# Replacements in a minibinder against a putative phosphatase

The target was a putative phosphatase from Enterobacterales, possibly a single domain of it.

Target sequence: MSTPRQILAAIFDMDGLLIDSEPLWDRAELDVMASLGVDISRRNELPDTLGLRIDMVVDLWYARQPWNGPSRQEVVEQVIARAISLIEETRPLLPGVREAVALCKEQGLLVGLASASPLHMLEKVLTMFDLRDSFDALASAEKLPYSKPHPQVYLDCAAKLGVDPLTCVHWKIR

Starting binder sequence: REFEVTYPGFDEEDLKEINKMVNEYAKEDGGGAVILFIAVADFLKLIKSDENKEEAFKKLEKLLKKYLKKLKKLKKKKKK

Structure prediction before any mutation:
Amino acid sequence: MSTPRQILAAIFDMDGLLIDSEPLWDRAELDVMASLGVDISRRNELPDTLGLRIDMVVDLWYARQPWNGPSRQEVVEQVIARAISLIEETRPLLPGVREAVALCKEQGLLVGLASASPLHMLEKVLTMFDLRDSFDALASAEKLPYSKPHPQVYLDCAAKLGVDPLTCVHWKIR
Amino acid sequence: REFEVTYPGFDEEDLKEINKMVNEYAKEDGGGAVILFIAVADFLKLIKSDENKEEAFKKLEKLLKKYLKKLKKLKKKKKK
């Protein structure tokens, strides 16, 4: 067994780990596409969108069936707003999350959130559940040139926490 | 879905076993598996540098069971 190093921080993902948001993102995506007149009955003909940033998901829809009116960026913002609205309505905090965060703080760990979701969404969701003060840093992959398994968002979060990434344990959904 | 623990202080083989154990216990819990990740944090603070691998993973298994029981109690309290 390798010699363990001191652990100073726990870094969490948001979607699927803190909140049960995957079905709400799916609903938001479909709601907005339908409002544009896009044929949503063939959604499963698109490439797998699991883990993609929402701008990449919108680009896939547009390539299949371009719409008139709002720009793709405007549509991205509509999907994000709809997803936030659905989260506010259904409040899908997963069981054990408050307790896990409290246990991290009790053990003296810094607590970070690193996510592919937009930074303003991270802020709003944590505030909605009264968890914002429990998180010492938030990092978003929203504007990174990398997506998916690249570790940059976790390195960014460690930097914001002021700790060596080697002292961080990361938790995510694959 | 599959959960992933990442920690640079472990070699790749050890991380694979830790993740296997975490995901086995997460299947029993359903959606609230985040508390099990605290078992990994406690495990990292508890193990000694000279401890053999088999004894270390037995400690992790105990911690996973401990926190799974804790989560089940919290879920029963919140079903009202």

All structures and changes in binding were computed, and none was measured.

## Step 1: G9L/V34W

With G9L/V34W in place, the binder was predicted to underperform the starting design. In its second helix, Val34 had rested against target Phe12, Leu17, Val97 and Ala100. Trp34 kept those partners, reached target Leu18 and Val101, and hydrogen-bonded to the Leu17 backbone, while binder Leu9, in a loop, met target Leu166. The added contacts did not explain the decline.

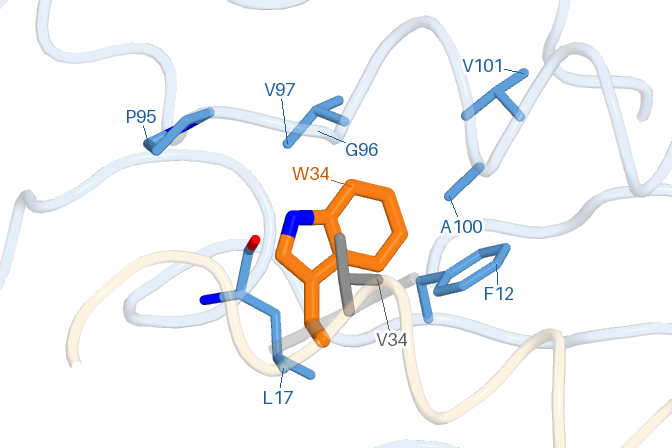
V34W near target Phe12, Leu17, Val97 and Ala100, with the old side chain gray, the new one orange and target residues blue. Throughout, dashed lines are the polar contacts of just the one model drawn; the text counts only contacts that most of the models share.

## Step 2: G31S/K53P

The G31S/K53P variant was predicted to bind far worse than the starting design. Binder loop residue Gly31 had made no stable contact, and Lys53 had only grazed target Met1. The variant could not be placed reliably on the target. Proline lacks a backbone amide hydrogen and may have disturbed the third helix, though its effect was not isolated.

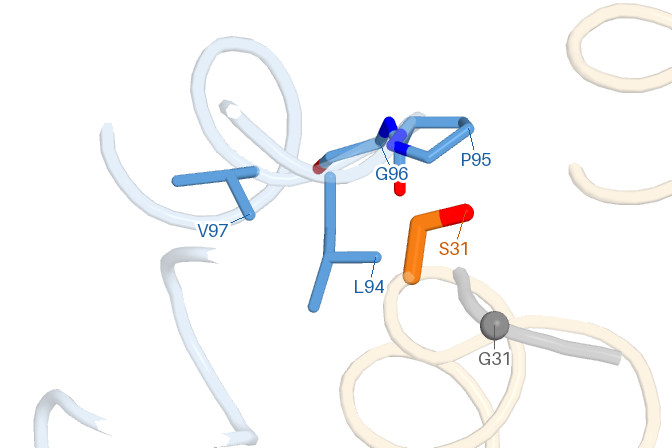
G31S laid onto the earlier design's pose, beside target Leu94, Pro95, Gly96 and Val97.

## Step 3: E4K/K45Y

The E4K/K45Y variant, set against the starting design, was a far weaker predicted binder, with no dependable pose. In the binder's strand, Glu4 had formed salt bridges with target Lys172 and Arg174, so lysine plausibly turned attraction into repulsion. Binder Lys45 had lain at the edge of target Gln107 and Leu109, where a bulky tyrosine may also have hurt.

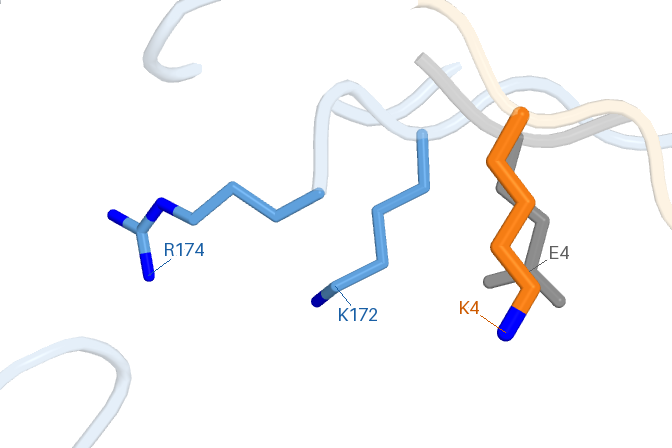
E4K beside target Lys172 and Arg174.

## Step 4: F3W/S49H

Against the starting design, F3W/S49H was predicted to leave binding about unchanged. Binder strand residue Phe3 had touched target Leu17 and Ile173, whereas Trp3 kept only Ile173. Binder loop residue Ser49 had skimmed target Met1 and Thr3, and His49 settled against target Arg5. Binder Val40 lost target Trp171. Gains and losses may have cancelled, and neither replacement was kept.

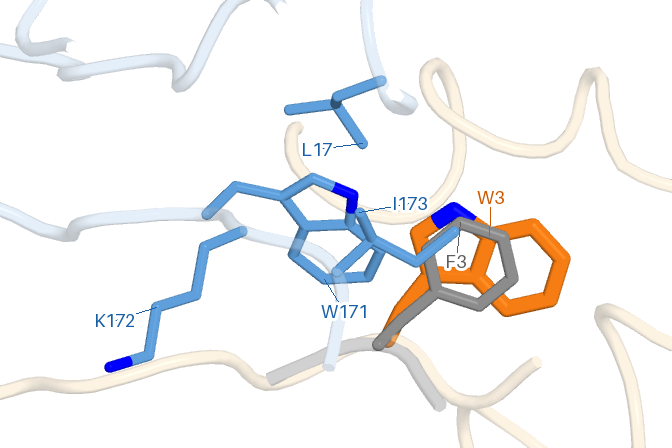
F3W near target Leu17, Trp171 and Ile173.

## Step 5: G31A/E51R

When G31A/E51R was introduced into the starting design, predicted binding declined sharply, and no reliable complex emerged. Both positions lay in binder loops, Gly31 without a steady partner and Glu51 just brushing target Met1. Such sparse contacts did not account for the loss.

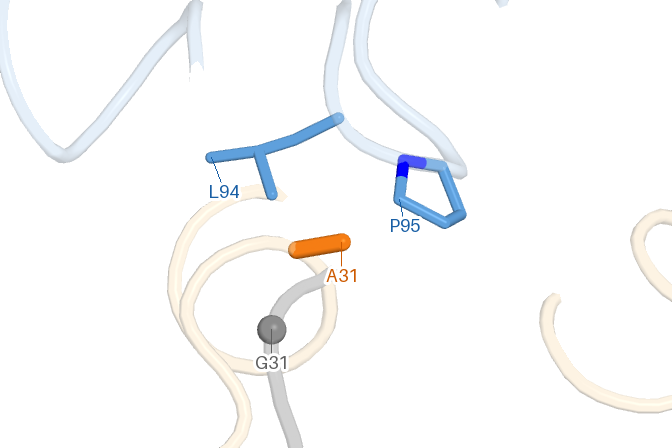
G31A laid onto the earlier design's pose, near target Leu94 and Pro95.

## Step 6: Y7F/F37Y

With Y7F/F37Y in place, the binder was predicted to fall far short of the starting design, and its placement became uncertain. Binder loop residue Tyr7 had hydrogen-bonded to the target's Arg5 backbone and touched its Ile7 and Val169. Phe37, in the binder's second helix, had pressed against target Leu17 and Trp171. One ring lost a hydroxyl and the other gained one, possibly at the cost of burying a polar group among hydrophobic neighbors.

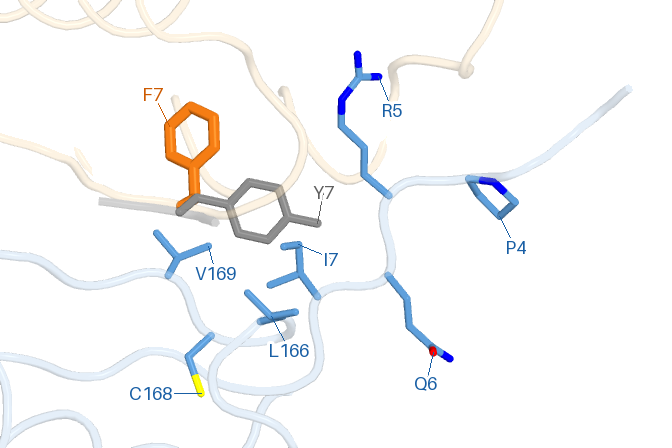
Y7F near target Arg5, Ile7 and Val169.

## Step 7: G32M/I35S

For G32M/I35S, the prediction was worse binding than the starting design. Ile35, in the binder's second helix, had leaned on target Leu103, which the small, polar serine scarcely reached. Binder Met32, like the glycine before it, only grazed target Pro95. Target Trp171 gained binder Phe3, Val22 and Ala33 as neighbors but lost Val40. Poorer hydrophobic cover of Leu103 was a plausible cause.

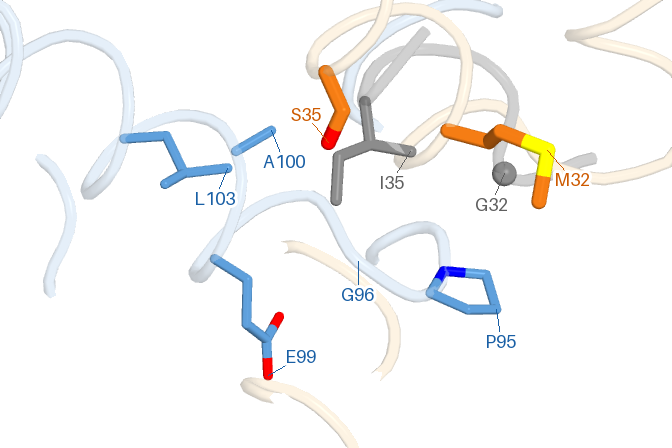
I35S and G32M near target Pro95, Ala100 and Leu103.

## Step 8: Y7M/F57L

The Y7M/F57L variant, set against the starting design, was a weaker predicted binder. Binder Met7 retained target Val169 but lost target Ile7 and the hydrogen bond to Arg5. In the binder's third helix, Leu57 gave up the contact Phe57 had made with target Met1. Either aromatic ring may have supplied packing that its slimmer replacement could not.

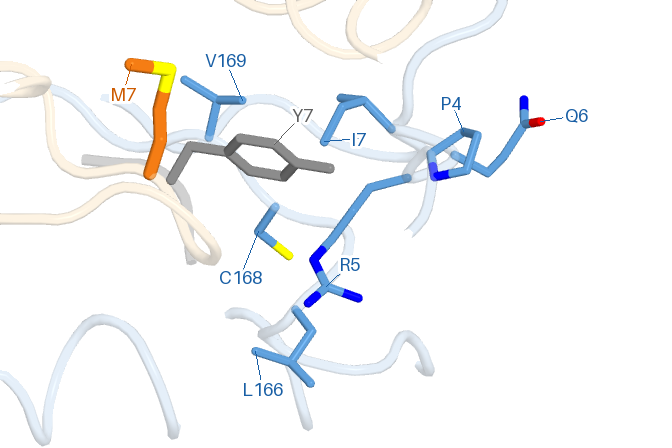
Y7M near target Arg5, Ile7 and Val169.

## Step 9: V5Y/L44M

Against the starting design, V5Y/L44M was predicted to make a far poorer binder, with no trustworthy pose. Binder strand residue Val5 had sat against target Trp171, and Leu44 of the second helix against target Ile7. Valine's compact, branched shape suits strands and may have fitted better than tyrosine, although the flexible Met44 could have contributed.

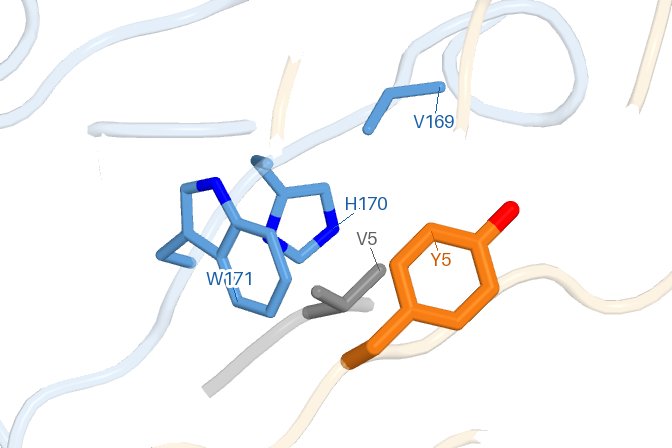
V5Y beside target Val169, His170 and Trp171.

## Step 10: G31E/K45Q

When G31E/K45Q was introduced into the starting design, predicted binding improved. Binder Lys45 had hardly engaged target Gln107 and Leu109, but Gln45 hydrogen-bonded to Gln107, a natural pairing of amides that can both donate and accept. Binder Glu31 lightly touched target Leu94 and Pro95, so glycine was evidently not required there. The new bond may have helped, though neither replacement was tested alone. Both were carried forward.

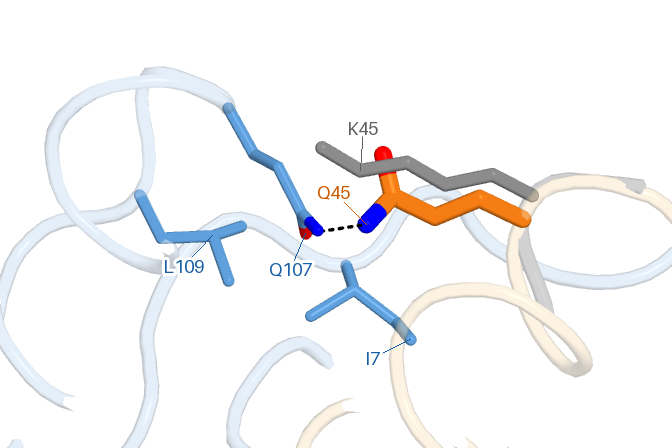
K45Q near target Ile7, Gln107 and Leu109.

## Step 11: D11P/K48D

With D11P/K48D in place, the binder was predicted to roughly match the best design so far. Neither binder loop position contacted the target consistently before or after, which probably explained the tolerance for a stiffer backbone and a reversed charge. The pair was not kept.

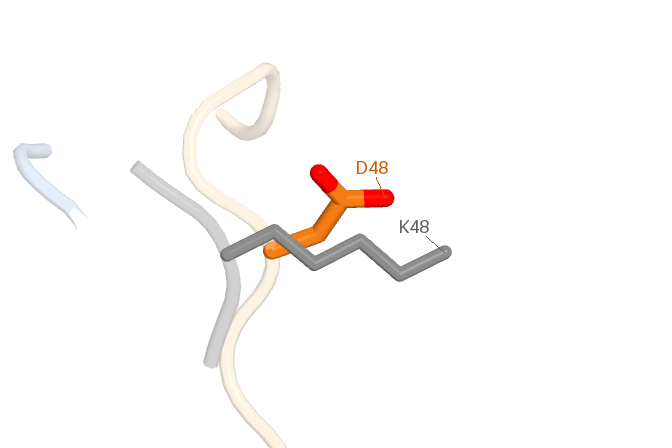
K48D, with no target residue close enough to be drawn.

## Step 12: G9N/L68F

The G9N/L68F variant was expected to bind about as well as the best design so far. Binder Gly9 had skirted target Arg5 and Leu166, and Asn9 added only a faint touch on Gln6. Position 68, in the third helix, stayed off the interface. Binder Glu31, Gln45 and Lys70 picked up target Leu94, Ile7 and Glu99, respectively, perhaps offsetting binder Tyr7's loss of target Cys168 and the Arg5 hydrogen bond. The variant was set aside.

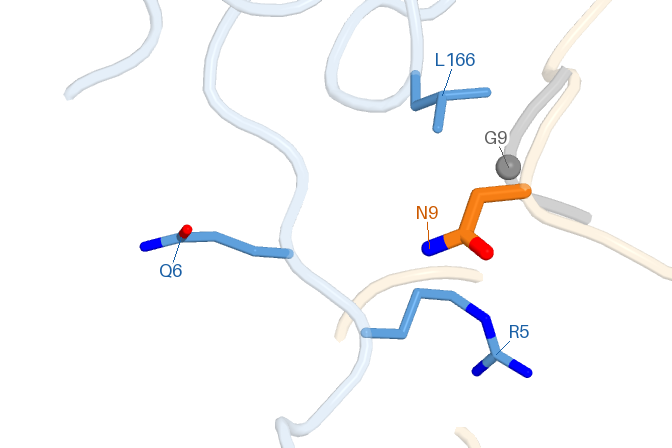
G9N near target Arg5, Gln6 and Leu166.

## Step 13: E2W/D11P

The E2W/D11P variant, set against the best design so far, was a roughly equivalent predicted binder. Binder Trp2 preserved Glu2's backbone hydrogen bond with target Arg174, an interaction that needs no particular side chain, and added packing there. Binder Pro11 met target Ser2. Binder Glu31 reached target Leu94 but also approached the like-charged target Asp20, possibly cancelling any benefit. Neither replacement was retained.

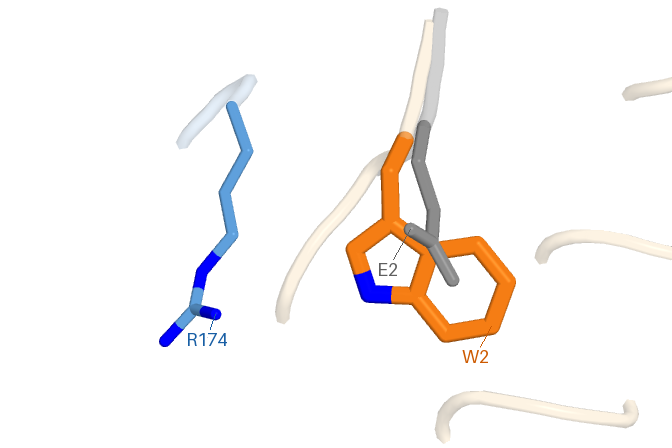
E2W beside target Arg174.

## Step 14: V5A/V40L

Against the best design so far, V5A/V40L was predicted to leave a far poorer binder that could not be positioned with confidence. Alanine trimmed the side chain with which binder Val5 had met target Trp171. Leucine enlarged Val40 in the binder's second helix, which by then had no steady target contact. Together with step 9, this suggested that position 5 needed roughly valine's size, although both tests included a second replacement.

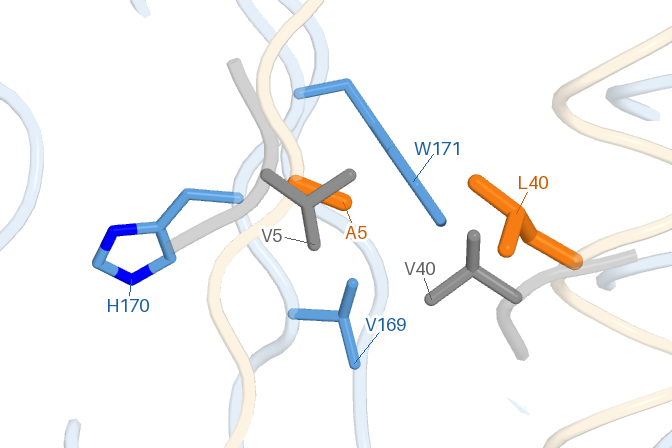
V5A and V40L near target Val169, His170 and Trp171.

## Step 15: I38V/L74I

When I38V/L74I was introduced into the best design so far, computed binding improved. In the binder's second helix, Val38 kept Ile38's contacts with target Ala100 and Leu103. In the third, Ile74 lay against target Glu99, as Leu74 had. The unchanged partners did not explain the gain, though subtly different shapes may have fitted more closely. Both replacements were carried forward.

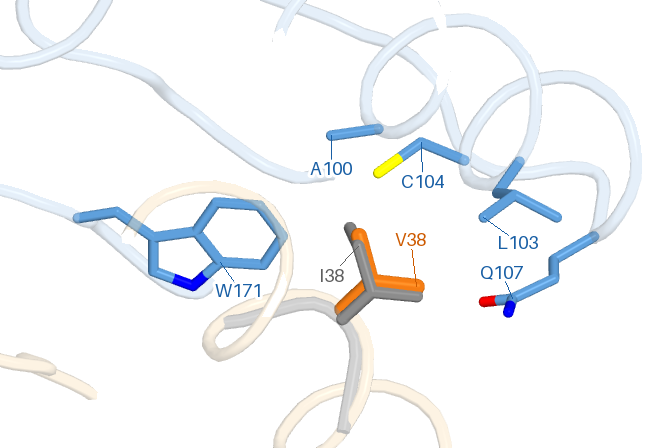
I38V near target Ala100, Leu103 and Trp171.

## Step 16: Y7F/G9N

With Y7F/G9N in place, the binder was predicted to perform about level with the best design so far. Binder Phe7 lost target Pro4 and the hydrogen bond to Arg5, but packed against target Arg5, Ile7, Thr167, Cys168 and Val169. Binder Asn9 reached target Leu166, and the backbones of binder Pro8 and Asp11 bonded to target Arg5 and Ser2, respectively, while binder Phe10 and Glu51 lost target Met1.

The hydroxyl of Tyr7 thus seemed dispensable here, casting suspicion on F37Y in step 6, albeit in a different background. The pair was not adopted.

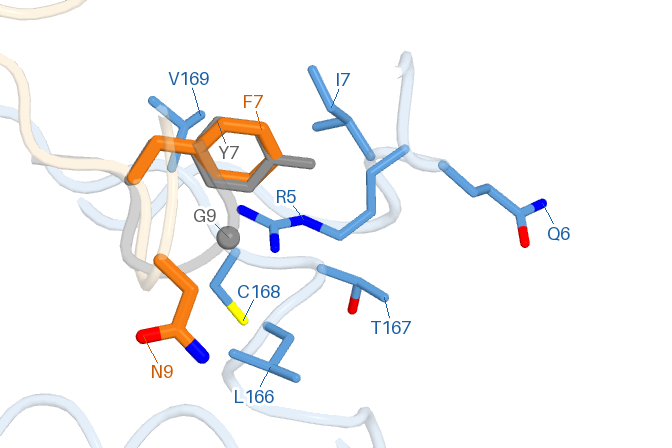
Y7F and G9N near target Arg5, Ile7, Leu166 and Val169.

## Step 17: G9N/A41I

For G9N/A41I, the prediction was better binding than the best design so far. In the binder's second helix, Ala41 had touched target Trp171, whereas the larger Ile41 met target Leu109, a good hydrophobic match. Binder Asn9 rested on target Arg5 and Leu166, where glycine had made only glancing contacts.

Elsewhere, binder Phe3 and Val22 gained target Trp171, and binder Thr6 added a hydrogen bond to target His170. Binder Tyr7 lost target Thr167 and Cys168, and binder Val34 lost target Leu17. Since G9N had appeared in two neutral pairs, Ile41 seemed the likelier contributor, though it was not isolated. Both were carried forward.

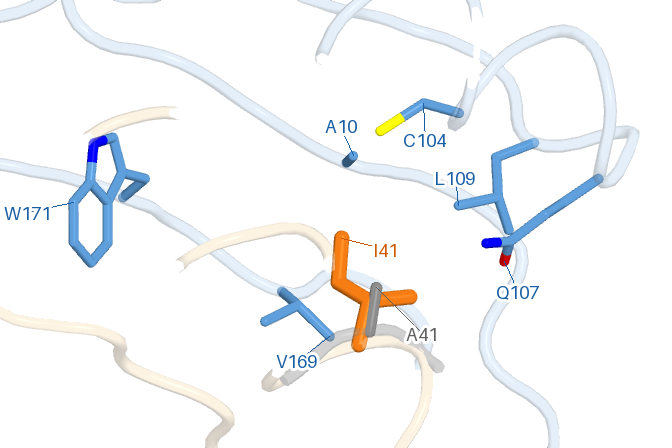
A41I near target Leu109, Val169 and Trp171.

## Step 18: N9G/F57Y

The N9G/F57Y variant, set against the best design so far, was predicted to bind about equally well. The restored binder Gly9 traded packing on target Arg5 and Leu166 for a backbone hydrogen bond with Arg5, and binder Tyr57 kept Phe57's contact with target Met1. Binder Tyr7 regained target Thr167 and Cys168, while binder Leu44 lost target Val169. Asn9 therefore appeared inessential, but the variant was not kept.

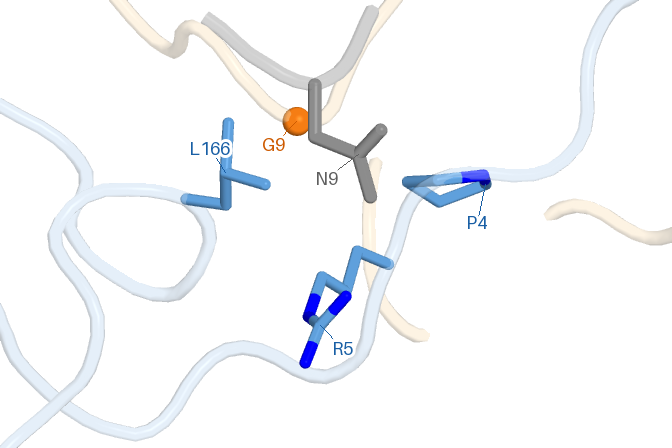
N9G near target Pro4, Arg5 and Leu166.

## Final design: G9N/G31E/I38V/A41I/K45Q/L74I

The best design overall came from step 17. It was predicted to bind far better than the starting design, with a confidently modelled interface.

Final binder sequence: REFEVTYPNFDEEDLKEINKMVNEYAKEDGEGAVILFVAVIDFLQLIKSDENKEEAFKKLEKLLKKYLKKLKKIKKKKKK

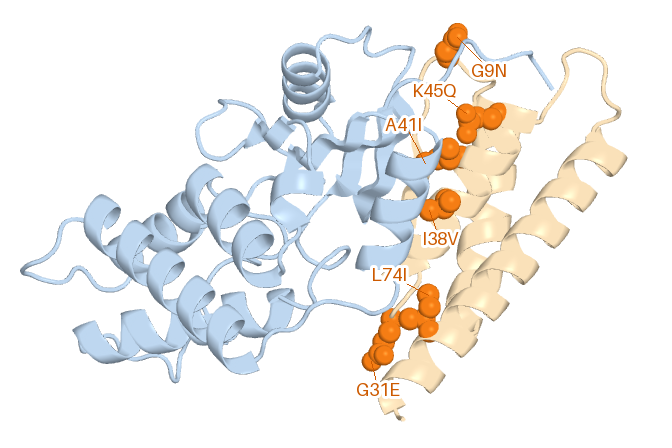
The final complex, with the target pale blue, the binder pale orange and side chains that differ from the start as orange spheres.

## What the predictions favored

The predictions favored a binder strand whose backbone at positions 2, 4 and 6 paired with target Arg174, Lys172 and His170. Its preferred side chains appeared to be an acid at 4, facing target Lys172 and Arg174, and a compact valine at 5, against target Trp171. Just beyond it, an aromatic ring at 7 covered target Ile7 and Val169.

Along the binder's second helix, they favored a hydrophobic face: Val34 on target Phe12, Val97 and Ala100, Phe37 on target Phe12 and Trp171, Val38 on target Ala100 and Leu103, and Ile41 on target Leu109. At its polar edge, binder Asp42 and Gln45 hydrogen-bonded to target Gln107. Binder positions 2, 11, 48 and 68 tolerated the replacements tried.

Because replacements came in pairs, the things to avoid remained inferences: a positive charge at 4, a much larger or smaller residue at 5, loss of the ring at 7, tryptophan at 34, and added polarity at 35 or 37. More contacts alone did not ensure better predicted binding, and the gains accompanied modest changes in hydrophobic shape and polar pairing at the rim.